A glutamate set among leucines stands out on one helix of prefoldin subunit 1 from Sordariomycetes, the target here. Beside that helix, a pair of strands displays a tyrosine and a phenylalanine, and a 71-residue minibinder is modelled across both surfaces. All structures and outcomes below come from computation, with no affinity measured.

Target sequence: MSISNEALSKLIQEIELKSIQAQQQISMVRSQQASKQREMRLAELTRSEISSLPTETPVYEGLGKMFVLTPASDLNNKLGKQVKELGTDIENLGKRLHYLETTAKNSQSHIDQILKRGDA

Starting binder: SALEELLAEILEIASEEPDSVEDARRVIREIVEAARERGVEVVAAETTDEFLVILVRSKEGRALFIQPVRQ

This is the structural model for those sequences.
């Protein structure tokens, strides 16, 4: 049995709306991931800039309303922890992105099956 | 020193947290100009919607400045 043209058109419109909403979520997750990747790269660059220094080279860290002289090793450790945390966040966003993309792809495959049966 | 003078000026320029990404970009432009006037190299000067980050270097040392961006 075939679906009526009106029922098919409404079904396609509903699935297209859900596809647009899924793409908006995908775009948001990609933006969040890109932001965390940028923060991670900045932290890594800072570690590179302090790891090659002679031991007594001054490193200043802005804290609140002042700069304080900070041992390079302490800043390196703090940045290392930050890189780890950002890496975990990036990985989790990647898993969410994969889930959203897979869900959107399966919805499109379902539309294609309906169109094949309805238009034949 | 040039670095210490720059650090004092950074604290003046960024005395208040920026209220937006646009305000953070203004703060960054002012700091980059201040560093250029003093011959201090800017390694990174970027903002996200949560923080601005400035990393500078000279023969005298390195300085990292991170400041929240208020939404």
């Amino acid at each position: 049995m075939s679906i009526s043209n009106e029922a098919l058109s409404k079904l396609i419109q509903e699935i297209e709306l859900k596809s647009i909403q899924a793409q908006q979520q995908i775009s948001m997750v990609r933006s969040q991931q890109a932001s965390k990747q940028r923060e991670m790269r900045l932290a890594e660059l800072t570690r590179s800039e302090i790891s090659s220094l002679p031991t007594e080279t001054p490193v200043y860290e802005g804290l609140g309303k002042m700069f304080v002289l900070t041992p390079a090793s302490d800043l390196n450790n703090k940045l290392g922890k930050q890189v780890k945390e950002l890496g975990t966040d990036i990985e989790n966003l990647g898993k969410r992105l994969h889930y959203l993309e897979t869900t959107a792809k399966n919805s499109q495959s379902h539309i294609d099956q309906i169109l094949k049966r309805g238009d034949a | 020193s040039a670095l210490e003078e720059l650090l004092a000026e950074i604290l003046e320029i960024a005395s208040e947290e920026p209220d937006s990404v646009e305000d953070a970009r203004r703060v960054i432009r002012e700091i980059v100009e201040a560093a250029r006037e003093r011959g201090v190299e800017v390694v990174a000067a970027e903002t996200t919607d949560e923080f601005l980050v400035i990393l500078v270097r000279s023969k005298e040392g390195r300085a990292l400045f991170i400041q929240p961006v208020r939404q």

The binder's first helix lies against the target's Tyr60 and Phe67, and its third strand pairs with the target backbone at Pro58, Tyr60 and Gly62. Its sheet covers the target helix, where binder Arg57 and Arg62 both form salt bridges with that glutamate, Glu49. Each mutant makes one swap in the baseline, meaning the best design so far.

Predicted affinity after R62Q stands below that of the baseline. Glutamine keeps the third strand's backbone hydrogen bonds and the contact with target Leu53, but gives up the salt bridge to target Glu49, and binder Arg57 stops packing against that glutamate. The charge pair seems to be lost with little in return.

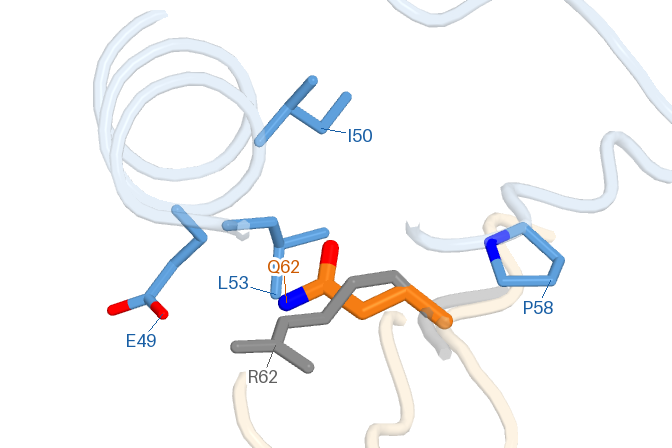
R62Q, with the old side chain gray, the new one orange, and target Glu49, Ile50, Leu53 and Pro58 blue. Here and below, any dashes link polar atoms that lie close in one sampled model; the text goes by what most predictions agree on, which may be fewer bonds.

L55I gives a worse binder in the prediction. Leucine on the second strand reaches both Thr46 and Glu49 of the target, whereas isoleucine meets only Thr46. Branching closer to the backbone probably suits this stretch of helix less well.

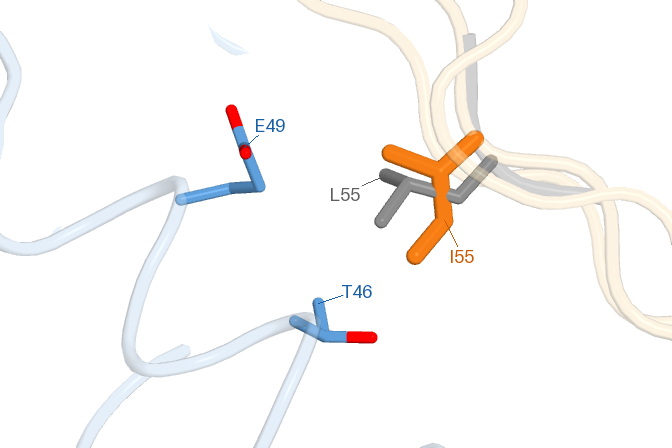
L55I beside target Thr46 and Glu49.

Modelling I66T suggests better binding to the target. This third-strand isoleucine has no steady target contact, and threonine only grazes target Gly62. Binder Thr48 picks up packing against target Arg38, so the benefit may be indirect, as the local contacts hardly explain it. Thr66 joins the baseline.

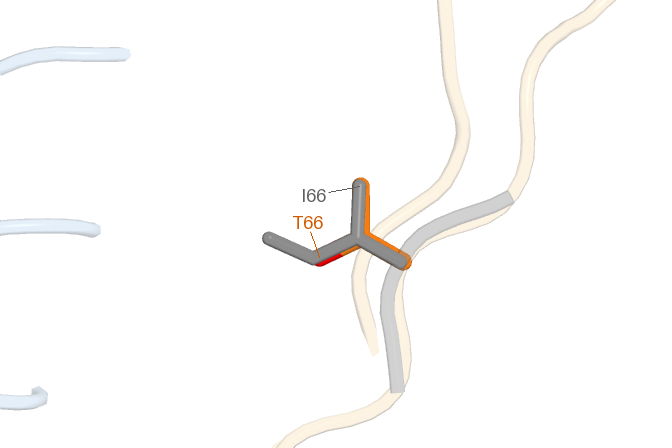
I66T, with no target residue near enough to draw.

It seems that L7Y is strongly unfavorable to predicted binding. The leucine, on the first helix, nestles against target Tyr60 and Phe67, and with tyrosine the binder can no longer be placed reliably. A larger ring with a polar tip may not fit there, although no trustworthy structure shows a clash.

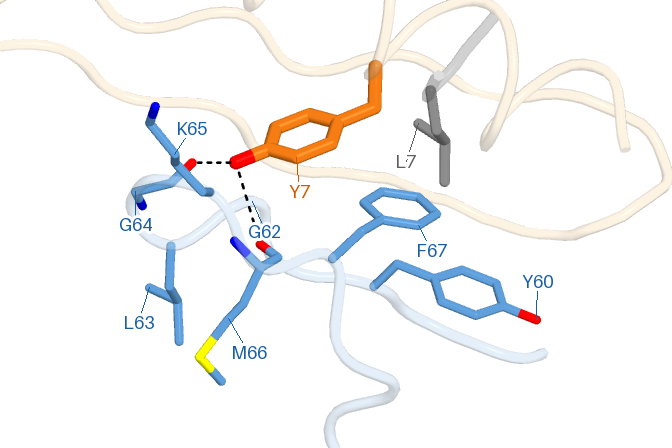
L7Y near target Tyr60, Phe67 and the segment from Gly62 to Met66.

The mutant carrying L11Q matches the baseline in computed binding. Glutamine preserves this helix position's packing against target Lys65, Met66 and Phe67, and adds a hydrogen bond to the Lys65 backbone. That bond may just repay the cost of burying an amide. Leu11 stays.

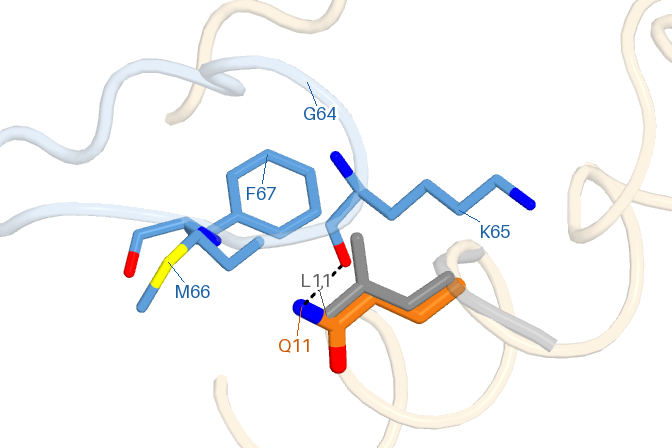
L11Q with target Gly64, Lys65, Met66 and Phe67.

Expected affinity after R57V falls below the baseline's. The second-strand arginine lies against target Glu49 and pairs with its charge, while valine scarcely reaches it. Binder Arg62 loses its salt bridge too, which presumably leaves the carboxylate poorly compensated.

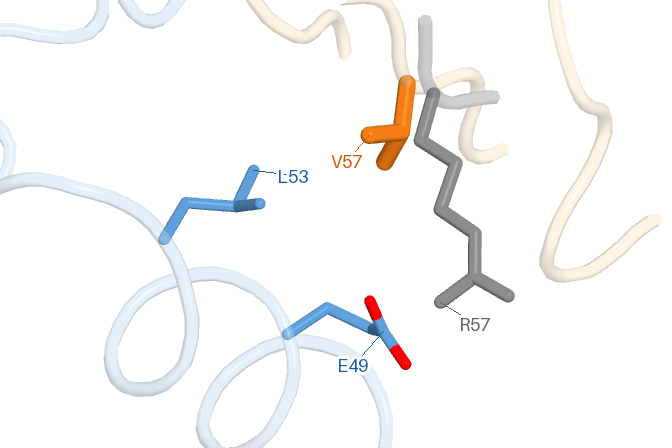
R57V opposite target Glu49 and Leu53.

E46D brings essentially no change in predicted binding. In this baseline the first-strand glutamate rests against target Arg38 and Leu42, and the shorter aspartate keeps only Leu42. The extra reach appears to count for little, and the swap is not kept.

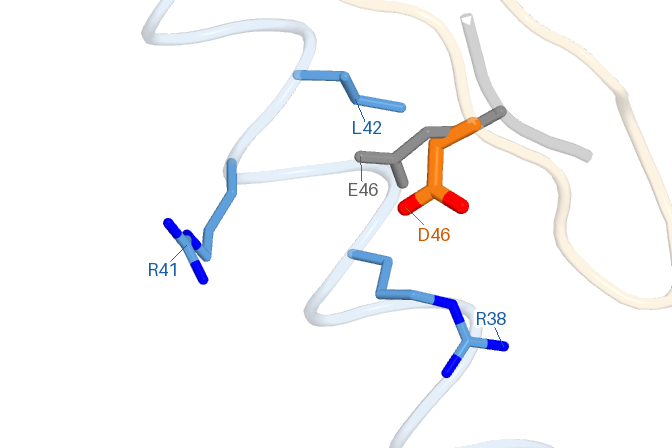
E46D alongside target Arg38, Arg41 and Leu42.

The calculation for L3Q suggests far poorer binding. Leucine near the start of the first helix packs against target Tyr60, and glutamine leaves the complex without a dependable arrangement. Nonpolar cover for that ring seems important, though an effect on the binder's own helix is also possible.

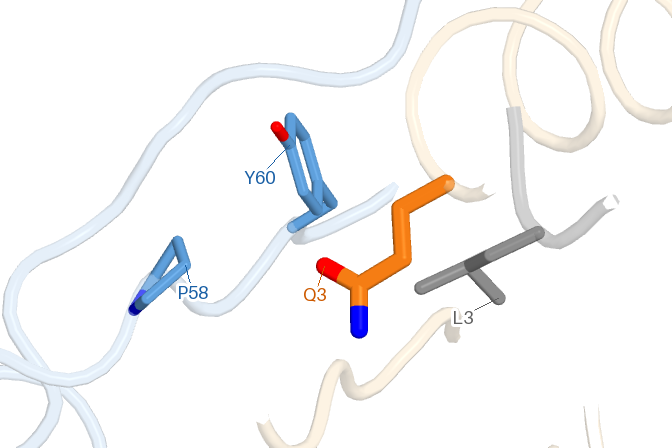
L3Q near target Pro58 and Tyr60.

Placed in the baseline, R62L appears favorable to modelled binding. Leucine trades the salt bridge for packing against target Glu49, while keeping the contact with target Leu53 and the backbone pairing. Binder Arg57 and Leu64 lose packing against target Glu49 and Thr46, respectively. Since glutamine also removes the charge and fares worse, the gain plausibly comes from how leucine fits this partly nonpolar spot. Leu62 is carried forward.

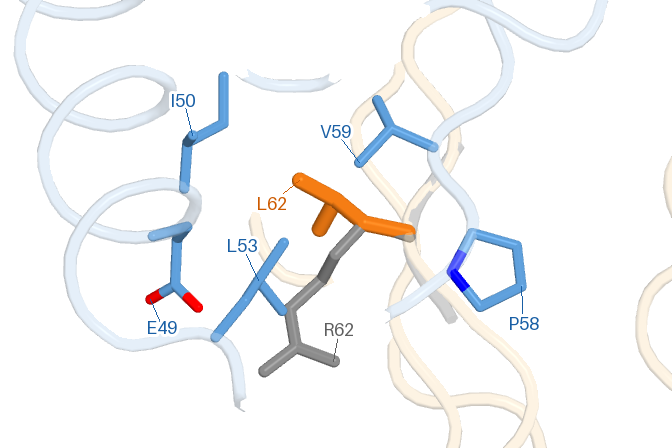
R62L among target Glu49, Ile50, Leu53, Pro58 and Val59.

With D49S, the binder is predicted to perform about as well as the baseline. This loop aspartate only brushes target Ser31 and Ser35, and serine brushes just Ser35. There is apparently little to lose, and binder Asp49 remains.

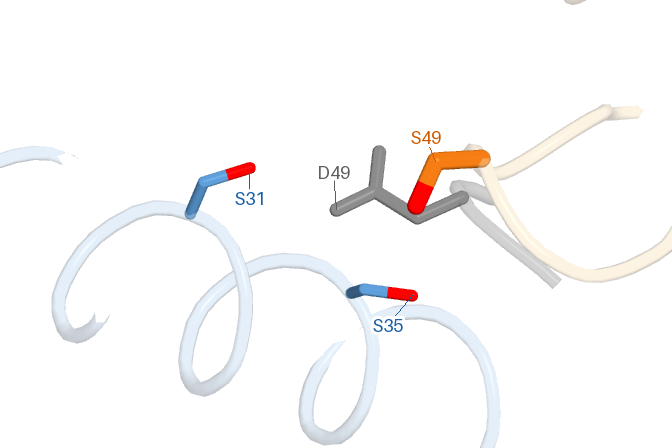
D49S beside target Ser31 and Ser35.

Computed affinity after A63L sits below that of the baseline. The third-strand alanine lightly touches target Tyr60 and Phe67, and leucine packs properly against Phe67. However, neighboring binder Leu62 exchanges its contact with target Glu49 for one with Val59, hinting that the extra bulk displaces the strand.

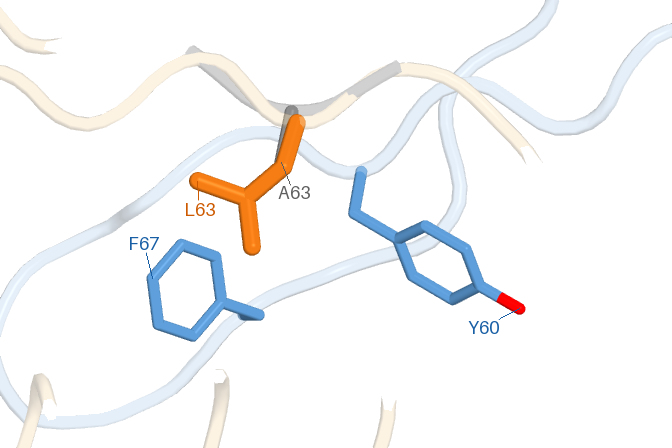
A63L with target Tyr60 and Phe67.

L62A makes for a weaker predicted binder. Alanine retains the backbone hydrogen bonds and the contact with target Leu53 but no longer packs against Glu49, and binder Val43 comes off target Leu45. A methyl group is probably too small here, and new contacts from binder Phe51 and Ala63 do not make up the difference.

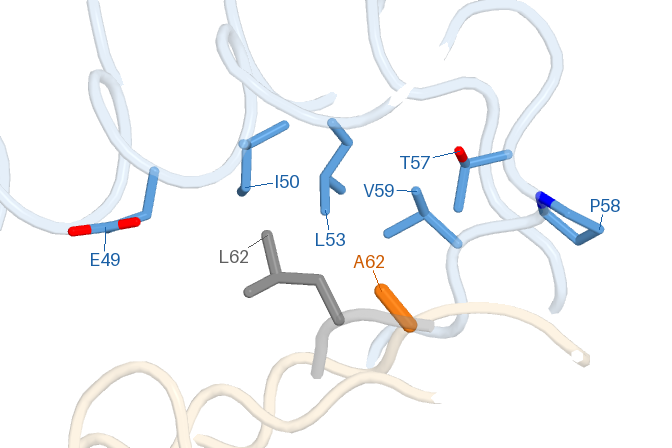
L62A surrounded by target Glu49, Ile50, Leu53, Thr57, Pro58 and Val59.

Modelling V53G points to better binding. Glycine gives up most of the second-strand valine's contact with target Leu42, but the surrounding residues rearrange. Binder Glu46 moves from target Leu42 to Arg38, binder Phe51 meets target Glu39, and binder Glu50 leaves the like charge of Glu39 to lie against target Ser35. Removing the side chain may let this end of the sheet settle more comfortably on the helix. Gly53 enters the baseline.

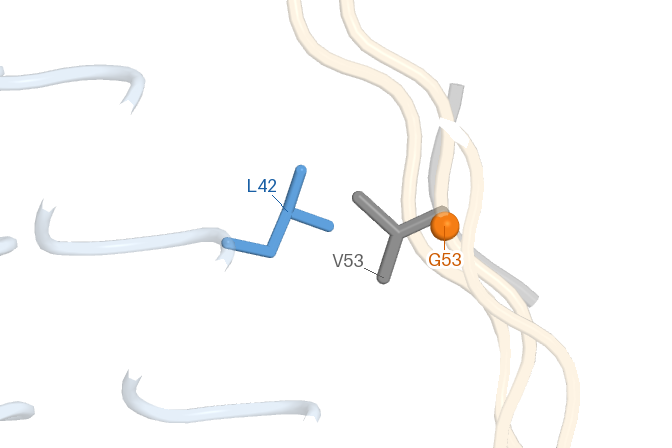
V53G opposite target Leu42.

R57K looks inconsequential for predicted binding. Lysine forms a salt bridge with target Glu49 just as arginine does. Taken with the valine result, this suggests that a positive charge with enough reach is what matters. Arg57 is retained.

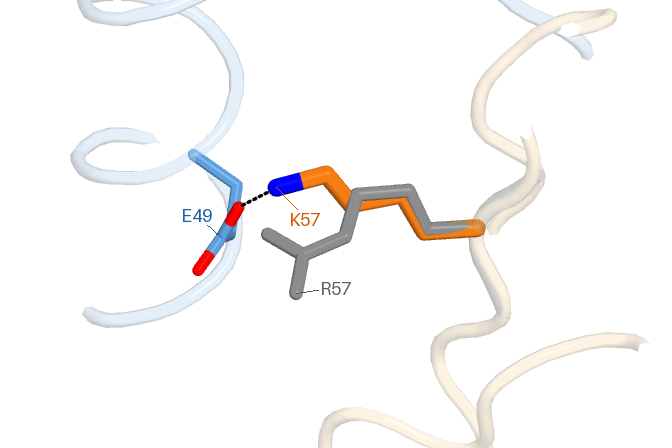
R57K with target Glu49.

The A44L mutant runs level with the baseline in computed binding. Alanine on the first strand skims target Leu42 and Leu45, while leucine packs against both and against Arg41. The contacts do not explain why this earns nothing, and Ala44 stays.

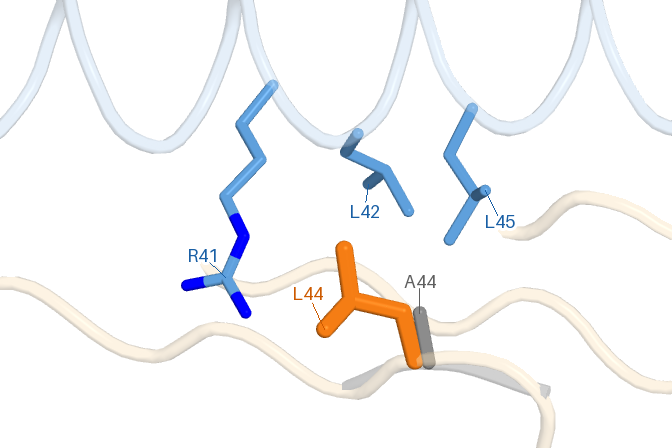
A44L alongside target Arg41, Leu42 and Leu45.

Predicted affinity after D49H stands about where the baseline's does. The loop aspartate now hydrogen-bonds to target Ser31, and histidine keeps that bond while adding some packing against the same serine. Either polar group seems adequate, so the baseline is unchanged.

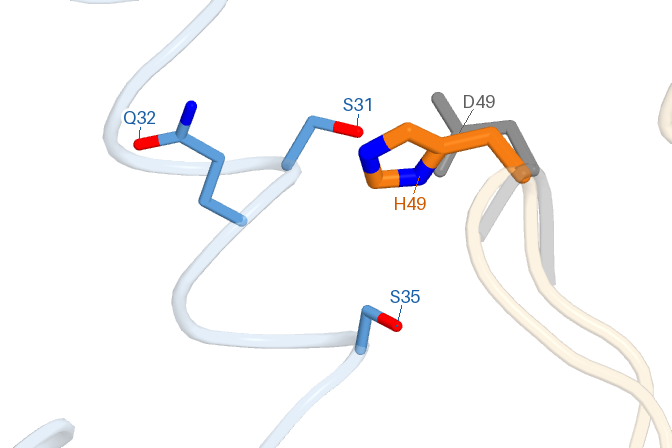
D49H near target Ser31, Gln32 and Ser35.

L62T yields no real change in expected binding. Threonine holds the backbone pairing with target Pro58 and Tyr60 but loses leucine's packing against Glu49 and Leu53. Binder Arg57 gains packing against Glu49 as binder Val43 loses it, and binder Ala63 closes on target Tyr60. These shifts may compensate, so leucine's particular contacts look dispensable in this background. Leu62 stays.

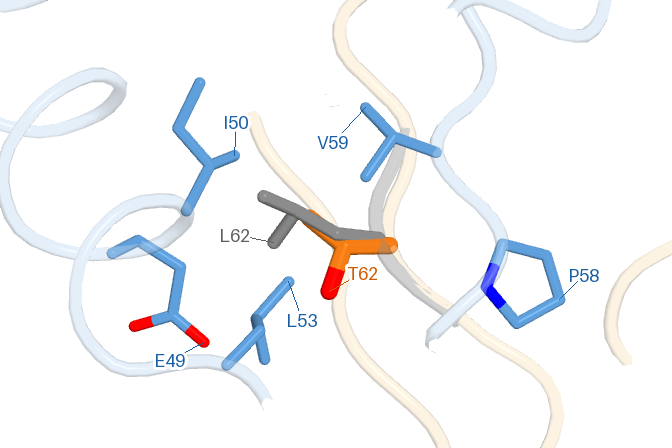
L62T among target Glu49, Ile50, Leu53, Pro58 and Val59.

The calculation for E60L suggests unchanged binding. Glutamate and leucine at this binder loop position both make only glancing contact with target Pro58, probably too little for their chemistry to matter. The swap is left out.

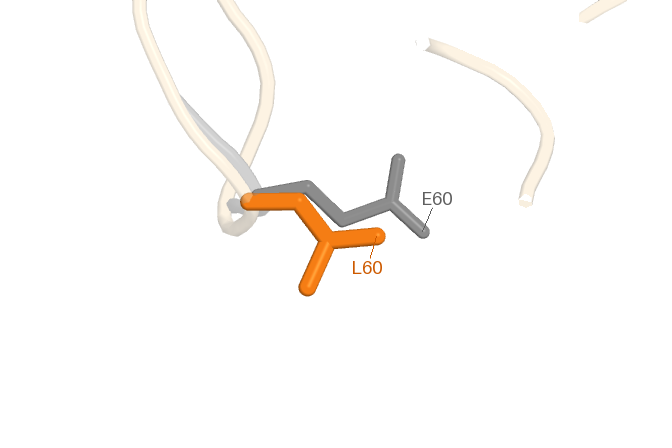
E60L, with no target residue close enough to show.

The best design overall combines V53G, R62L and I66T. It is predicted to bind far better than the start, and its interface is modelled with confidence.

Final binder: SALEELLAEILEIASEEPDSVEDARRVIREIVEAARERGVEVVAAETTDEFLGILVRSKEGLALFTQPVRQ

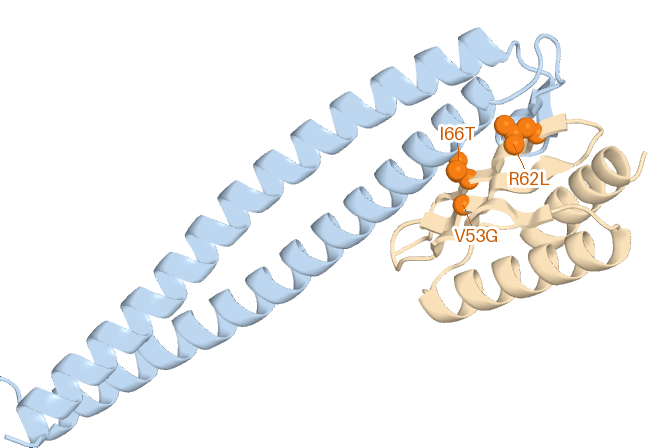
The whole final complex, with the target pale blue, the binder pale orange, and side chains that differ from the start as orange spheres.

For this target, the predictions favor an aliphatic helix face over its Tyr60 and Phe67, supplied by binder Leu3, Leu7, Ile10 and Leu11, with Phe65 assisting from the sheet. Position 11 tolerates glutamine, but glutamine at 3 and tyrosine at 7 are the swaps most worth avoiding. Binder positions 62 and 64 carry the backbone pairing. Leucine or threonine serves at 62, where arginine, glutamine and alanine do less well, and alanine is preferred to leucine at 63.

Along the target helix, the models favor a long positive side chain, arginine or lysine, at binder position 57 to meet target Glu49, with leucine rather than isoleucine at binder position 55. They prefer glycine to valine at binder position 53, which accompanies a polar loop hydrogen-bonded to target Ser31 and Ser35 and an acid kept clear of target Glu39. Threonine is favored over isoleucine at binder position 66, for reasons the contacts leave open. Larger side chains at binder positions 44 and 49, or a nonpolar one at 60, bring no predicted benefit in the swaps tried.